The target is UDP-N-acetylglucosamine transferase subunit ALG13 from Rhizobiaceae: MIFVTVGSVMPFNRLIETMDRWAAARPEVKVFAQIGGGDEPHHMRWARSVTPAEFADLVAKSTIIVAHAGMGSIISAAEAGKTIVILPRFASLKEHTTDHQVHTAKRFMDRPGIHVAMSDNELPEAIDAAMSSVGAAHQLLPRTAPDAFVARIRAVLLSGASARQSNQS

The starting nanobody, numbered sequentially along its chain: EVQLVESGGGLVQAGGSLGLSCSASGLTFSDAWNGWYRQAPGKQREFVARISPDGHTGYADTVKGRFTISRDNAKNTVYLQMNSLKPEDTAVYYCSSDDRPLGEYWGQGTLVTVSS

A model of the two together, with the target as the first chain:
Amino acid sequence: MIFVTVGSVMPFNRLIETMDRWAAARPEVKVFAQIGGGDEPHHMRWARSVTPAEFADLVAKSTIIVAHAGMGSIISAAEAGKTIVILPRFASLKEHTTDHQVHTAKRFMDRPGIHVAMSDNELPEAIDAAMSSVGAAHQLLPRTAPDAFVARIRAVLLSGASARQSNQS
Amino acid sequence: EVQLVESGGGLVQAGGSLGLSCSASGLTFSDAWNGWYRQAPGKQREFVARISPDGHTGYADTVKGRFTISRDNAKNTVYLQMNSLKPEDTAVYYCSSDDRPLGEYWGQGTLVTVSS
């Protein structure tokens, strides 16, 4: 199962529409999307919001996570030992008040277990790469995130002022 | 209490057709994601077809063009029409219904045997 999350209430239709097309071409793959205030997809299951307990269960049951480039989603995936694909929100598209998620995405471009799509056109290939990497590395990864991996993510966040800008939503 | 019951399984010759149905009690299919899965002996259960609440369909590549999923909301029944059957379609066929991200319901299965 793929778990898709856009955060709490803000729509991210560029992510959801791209995922809906991806899921339509792969009907055998179960996809669940938390869509907030966004448009309703047709080829994947969805809810507008999930409780913290439901979120933890969806993360635990997922093969990969596909999310906005928010630090909450990245940290949650890392703590659960899950591979994540991120797509940043753009201020120019009125998806966010700033381009903070673009900076976050760029900082994680070369991190193991994190796949970055800088545009919706790149997202299908990033998802396919993430799915392949889980199949190849499943026997070598722990069930929970290694403390060193989580520490490296936190260190990237704290090395500059970007942590203060991370959650503009 | 939710119960799903498949019917229409049996023995059919290769190239033939067979129609499966799945009826529910305790669940309204029009509000749910409905699917068909199959399991051949010694193999994992595999996806066959799905239908969304708004009627969008999807198929496994191995059955696309030969199988058709449909739903009759008035009868609370999901169908699988299987045409141009092959020996590799031999399996136990299960219907599924899923109206929540954490809840799935399964029938007991109906056997389809395709002889060469």

All structures and binding changes here come from a model's predictions of the interface, not from measurements.

## Trial 1

What do the binder substitutions R50I in CDR2 and P101L in CDR3 do?

Predicted affinity is far lower, so the starting nanobody remains the working design. R50 hydrogen-bonds to the backbone of target A23 and H43, which an isoleucine side chain cannot do, while P101 has no consistent partner. The variant cannot be placed reliably, leaving the cause uncertain.

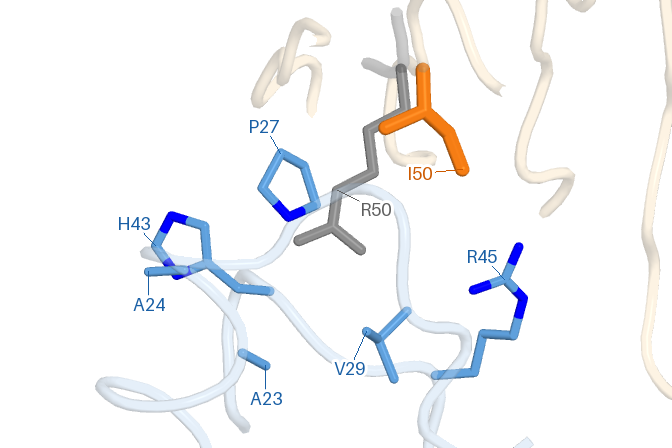
R50I near target A23, P27 and H43, with the old side chain gray, the new one orange and target residues blue. These views use one predicted model apiece and draw its polar contacts as dashes; the text follows the consensus of the predictions, so the two can differ.

## Trial 2

How do L102W and E104H in CDR3 fare?

They make a poorer predicted binder and are dropped. W102 reaches target helix residues E54, D57 and L58, but H104 loses the glutamate's salt bridge to target K30. That loss may outweigh the gains, even though binder D98 now pairs with K30.

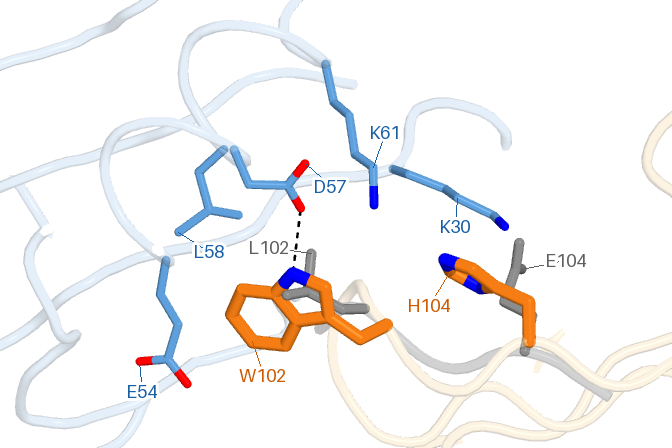
L102W and E104H with target K30, E54, D57 and L58.

## Trial 3

What about P101V and G103S in the same loop?

Predicted affinity is higher, and both join the working design. Unlike the proline, V101 rests against target M1 and F32, while position 103 stays unengaged. The added hydrophobic contact is a plausible reason, though neither substitution is tested alone.

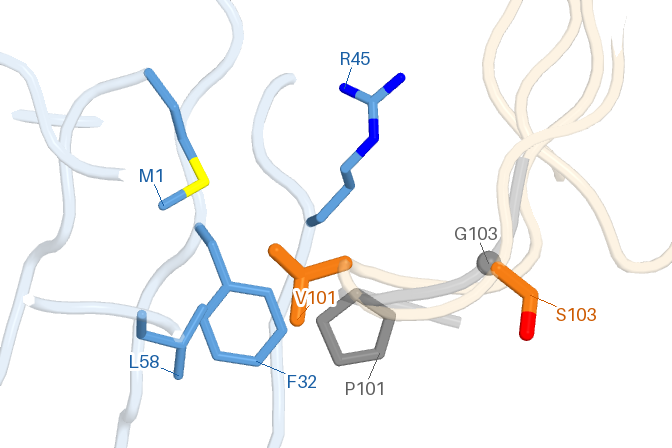
P101V and G103S with target M1 and F32.

## Trial 4

Do V101I and L102I make a difference?

Predicted affinity is about the same, and neither is kept. I101 only grazes target F32 and E54, and I102 trades the leucine's packing against target E54 for light contact with D57 and K61. This patch seems to tolerate different hydrophobic shapes.

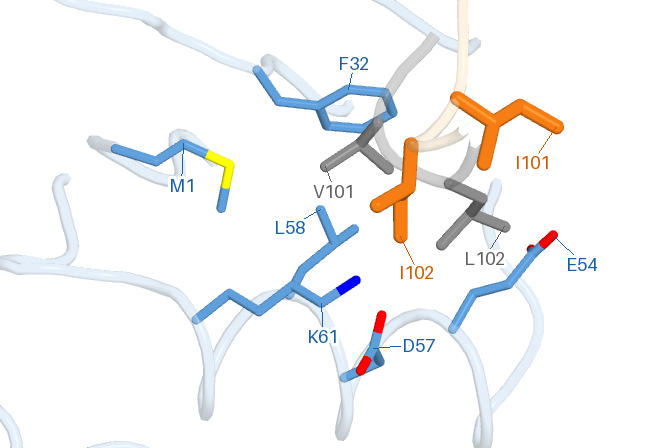
V101I and L102I with target F32, E54, D57 and K61.

## Trial 5

What follows from P53H in CDR2 and D99Y in CDR3?

The variant is expected to be a stronger binder and becomes the working design. From previously idle positions, H53 just brushes target W46 and Y99 target R45. The pose shifts, however: binder R100 and V101 gain backbone hydrogen bonds to R45, while D98 swaps its salt bridge there for packing. The benefit may come from this new fit along the target strand.

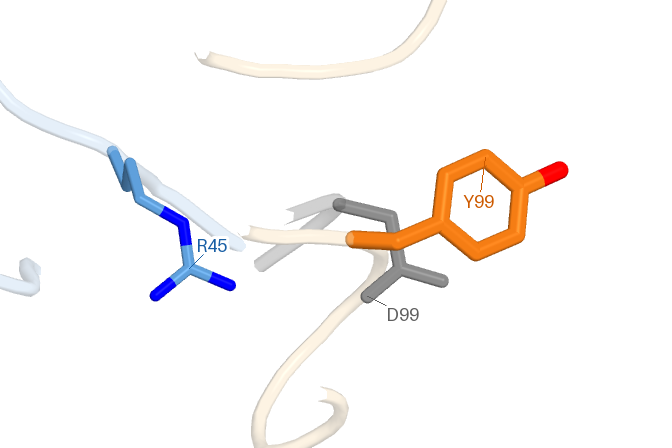
D99Y beside target R45.

## Trial 6

And Y59F in CDR2 with R100Y in CDR3?

Predicted affinity is lower, so both are discarded. Position 59 skims target P27 either way. The binder shifts, and positions 100 and 101 lose their backbone hydrogen bonds to target R45, suggesting that a side chain can matter through how it positions the main chain.

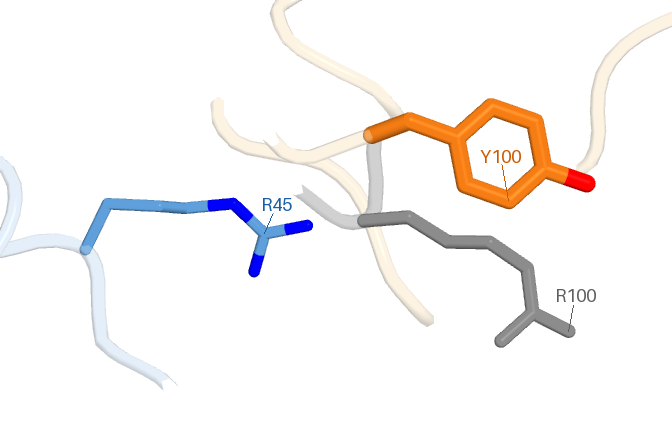
R100Y beside target R45.

## Trial 7

What happens when R50I accompanies G58F in CDR2?

The result is a far poorer predicted binder and is set aside. R50's backbone partners on the target lose their hydrogen-bond donor, and a bulky ring replaces a glycine close to target P27. No dependable pose emerges. R50I is the common suspect with trial 1, but it is never isolated.

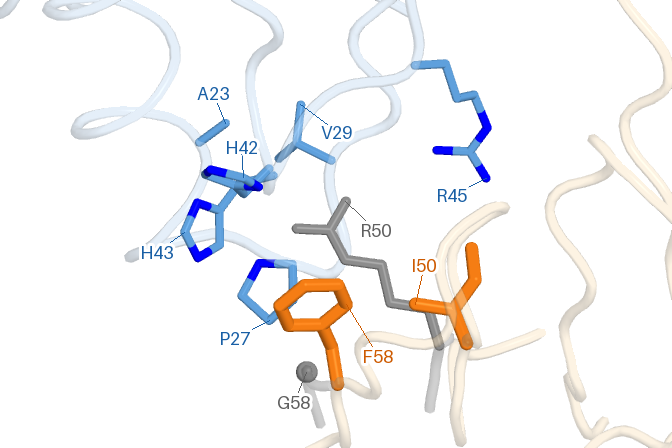
R50I and G58F near target A23, P27 and H43.

## Trial 8

How does the binder respond to N34M in CDR1 and H56Y in CDR2?

It is a better predicted binder, and both substitutions carry forward. Position 34 makes no lasting target contact. Y56 lies against target H42 and H43 as the histidine did, while binder D54 loses its hydrogen bond to H42. The larger ring may cover these histidines better, or M34 may help indirectly.

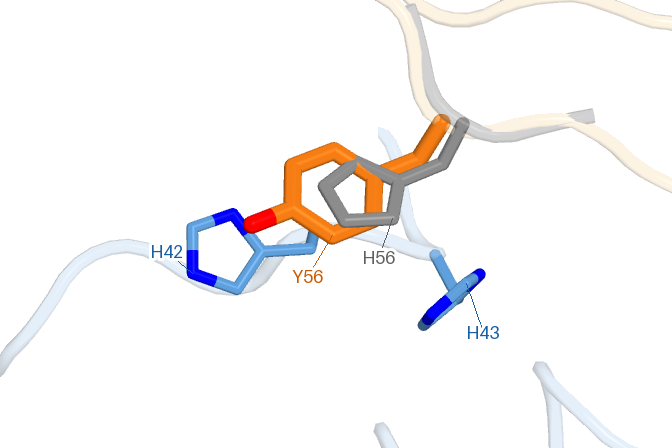
H56Y with target H42 and H43.

## Trial 9

What comes of W33N in CDR1 with D98Q in CDR3?

Predicted affinity is much lower, and the working design stands. W33 spans target H42, H43, M44 and R45, whereas the small asparagine scarcely reaches R45. Q98 still touches target K30 but cannot form the aspartate's salt bridge. Losing the broad ring probably matters, though both changes could contribute.

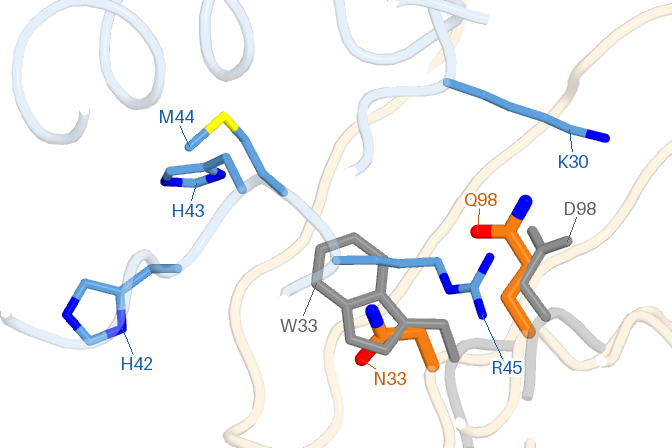
W33N and D98Q with target K30 and H42 through R45.

## Trial 10

Where do H53T and D98L lead?

Predicted affinity hardly moves, and neither is adopted. T53 gives up a faint contact with target W46. L98 keeps the packing against target K30 and R45 without the salt bridge, so charge at binder position 98 appears dispensable.

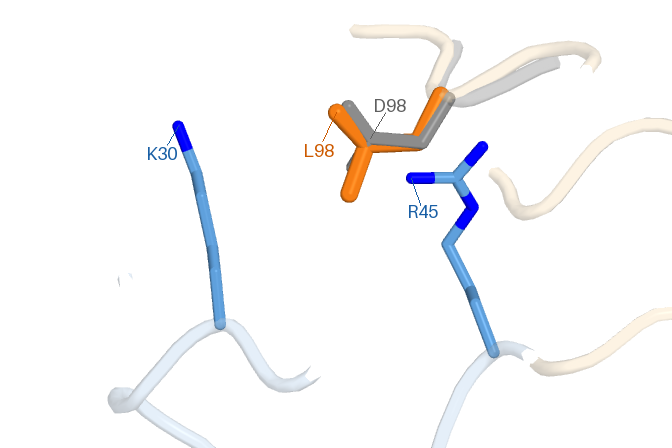
D98L with target K30 and R45.

## Trial 11

What if D98L comes with W33F instead?

A weaker binder is expected, so the pair is dropped. F33 retains target H43, M44 and R45 but misses H42, and new hydrogen bonds elsewhere do not compensate. Since D98L is tolerated in trial 10, the smaller ring is the likelier cause.

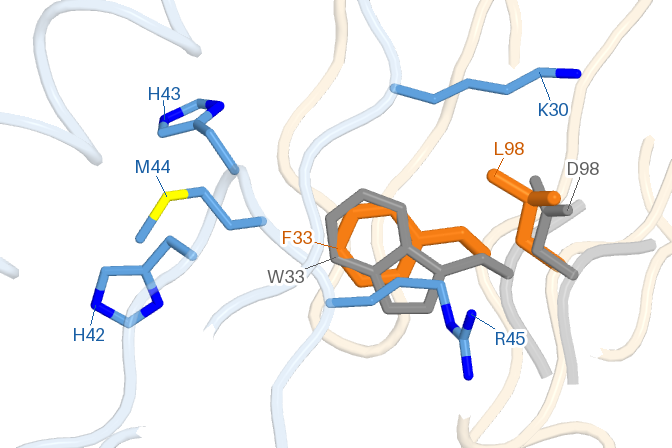
W33F and D98L with target K30 and H42 through R45.

## Trial 12

How do W33Y and E104K compare with the working design?

Predicted affinity is far lower, and neither is retained. Y33 hydrogen-bonds to the backbone of target M44 but loses both target histidines. K104 replaces a salt bridge with a positive charge beside target K30. Reduced coverage and repulsion may both contribute.

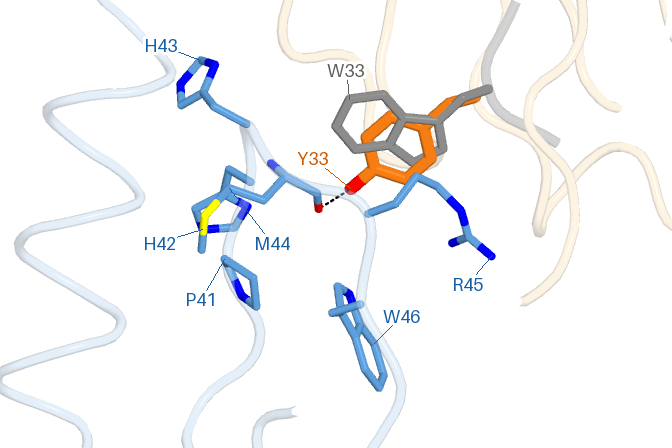
W33Y with target H42, H43, M44 and R45.

## Trial 13

What is the effect of S52Y and Y56V in CDR2?

This is a much poorer predicted binder and goes no further. Y52 settles against target H43, but V56 loses most of the tyrosine's contact with target H42 and H43. Binder R50 also leaves target P27 and approaches the like-charged K30. A ring at 52 apparently cannot stand in for one at 56.

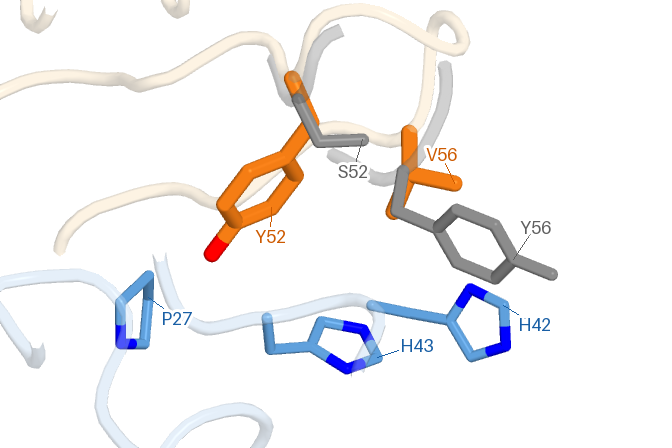
S52Y and Y56V with target P27, H42 and H43.

## Trial 14

What about Y56K with G58S?

Predicted affinity is much lower, leaving the working design unchanged. S58 sits closer to target P27 than the glycine does, but K56 merely brushes target H42, and binder V101 loses its backbone bond to target R45. A flexible lysine probably suits the histidines less well than a flat ring.

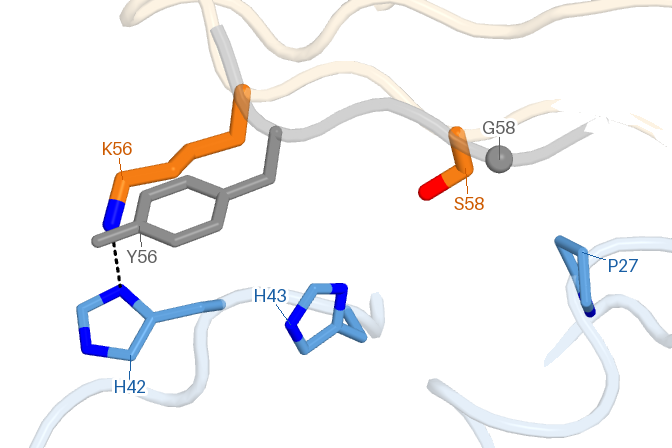
Y56K and G58S with target P27, H42 and H43.

## Trial 15

How do R50Q and V101A turn out?

Predicted affinity is essentially unchanged, and neither is taken up. Q50 preserves the arginine's packing and hydrogen bond at target P27, and adds a bond to target R45. A101 loses the valine's snug contact with target F32, E54 and L58, but binder R100 now meets F32 and forms a salt bridge with E54, perhaps compensating.

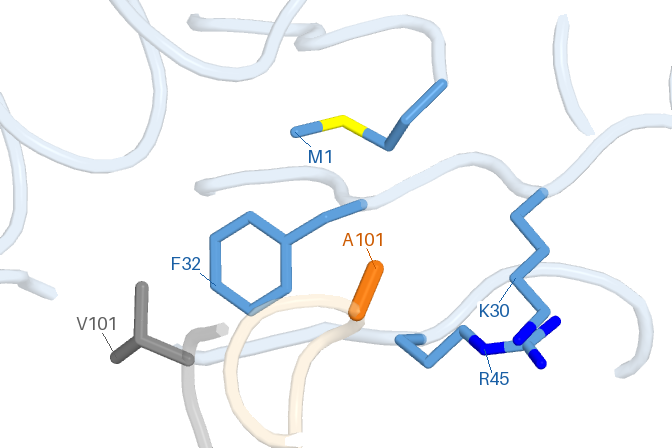
V101A near target M1, K30, F32 and R45, with the old binder laid onto the new pose.

## What does this target want?

The best design comes from trial 8 and is a far better predicted binder than the start, with a confidently modelled interface. It carries N34M, P53H, H56Y, D99Y, P101V and G103S: EVQLVESGGGLVQAGGSLGLSCSASGLTFSDAWMGWYRQAPGKQREFVARISHDGYTGYADTVKGRFTISRDNAKNTVYLQMNSLKPEDTAVYYCSSDYRVLSEYWGQGTLVTVSS

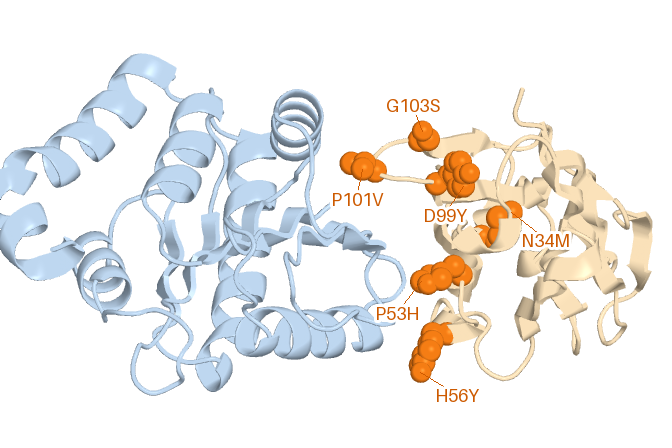
The final complex, with the target pale blue, the binder pale orange and the changed side chains as orange spheres.

The predictions favor broad aromatic side chains, binder W33 and Y56, over the target's H42 and H43 loop. Beside target P27, where framework F47 also rests, they favor a long hydrogen-bond donor at binder position 50, either arginine or glutamine.

In CDR3, they favor an acidic residue at 104 facing target K30, and a backbone at 100 and 101 placed to bond with target R45. Modest hydrophobic residues at 101 and 102 suit the patch around target F32 and L58, while position 98 accepts aspartate or leucine.

Judging from paired substitutions, the changes to avoid are a smaller residue at 33, isoleucine at 50, valine or lysine at 56, tyrosine at 100, and loss of the negative charge at 104.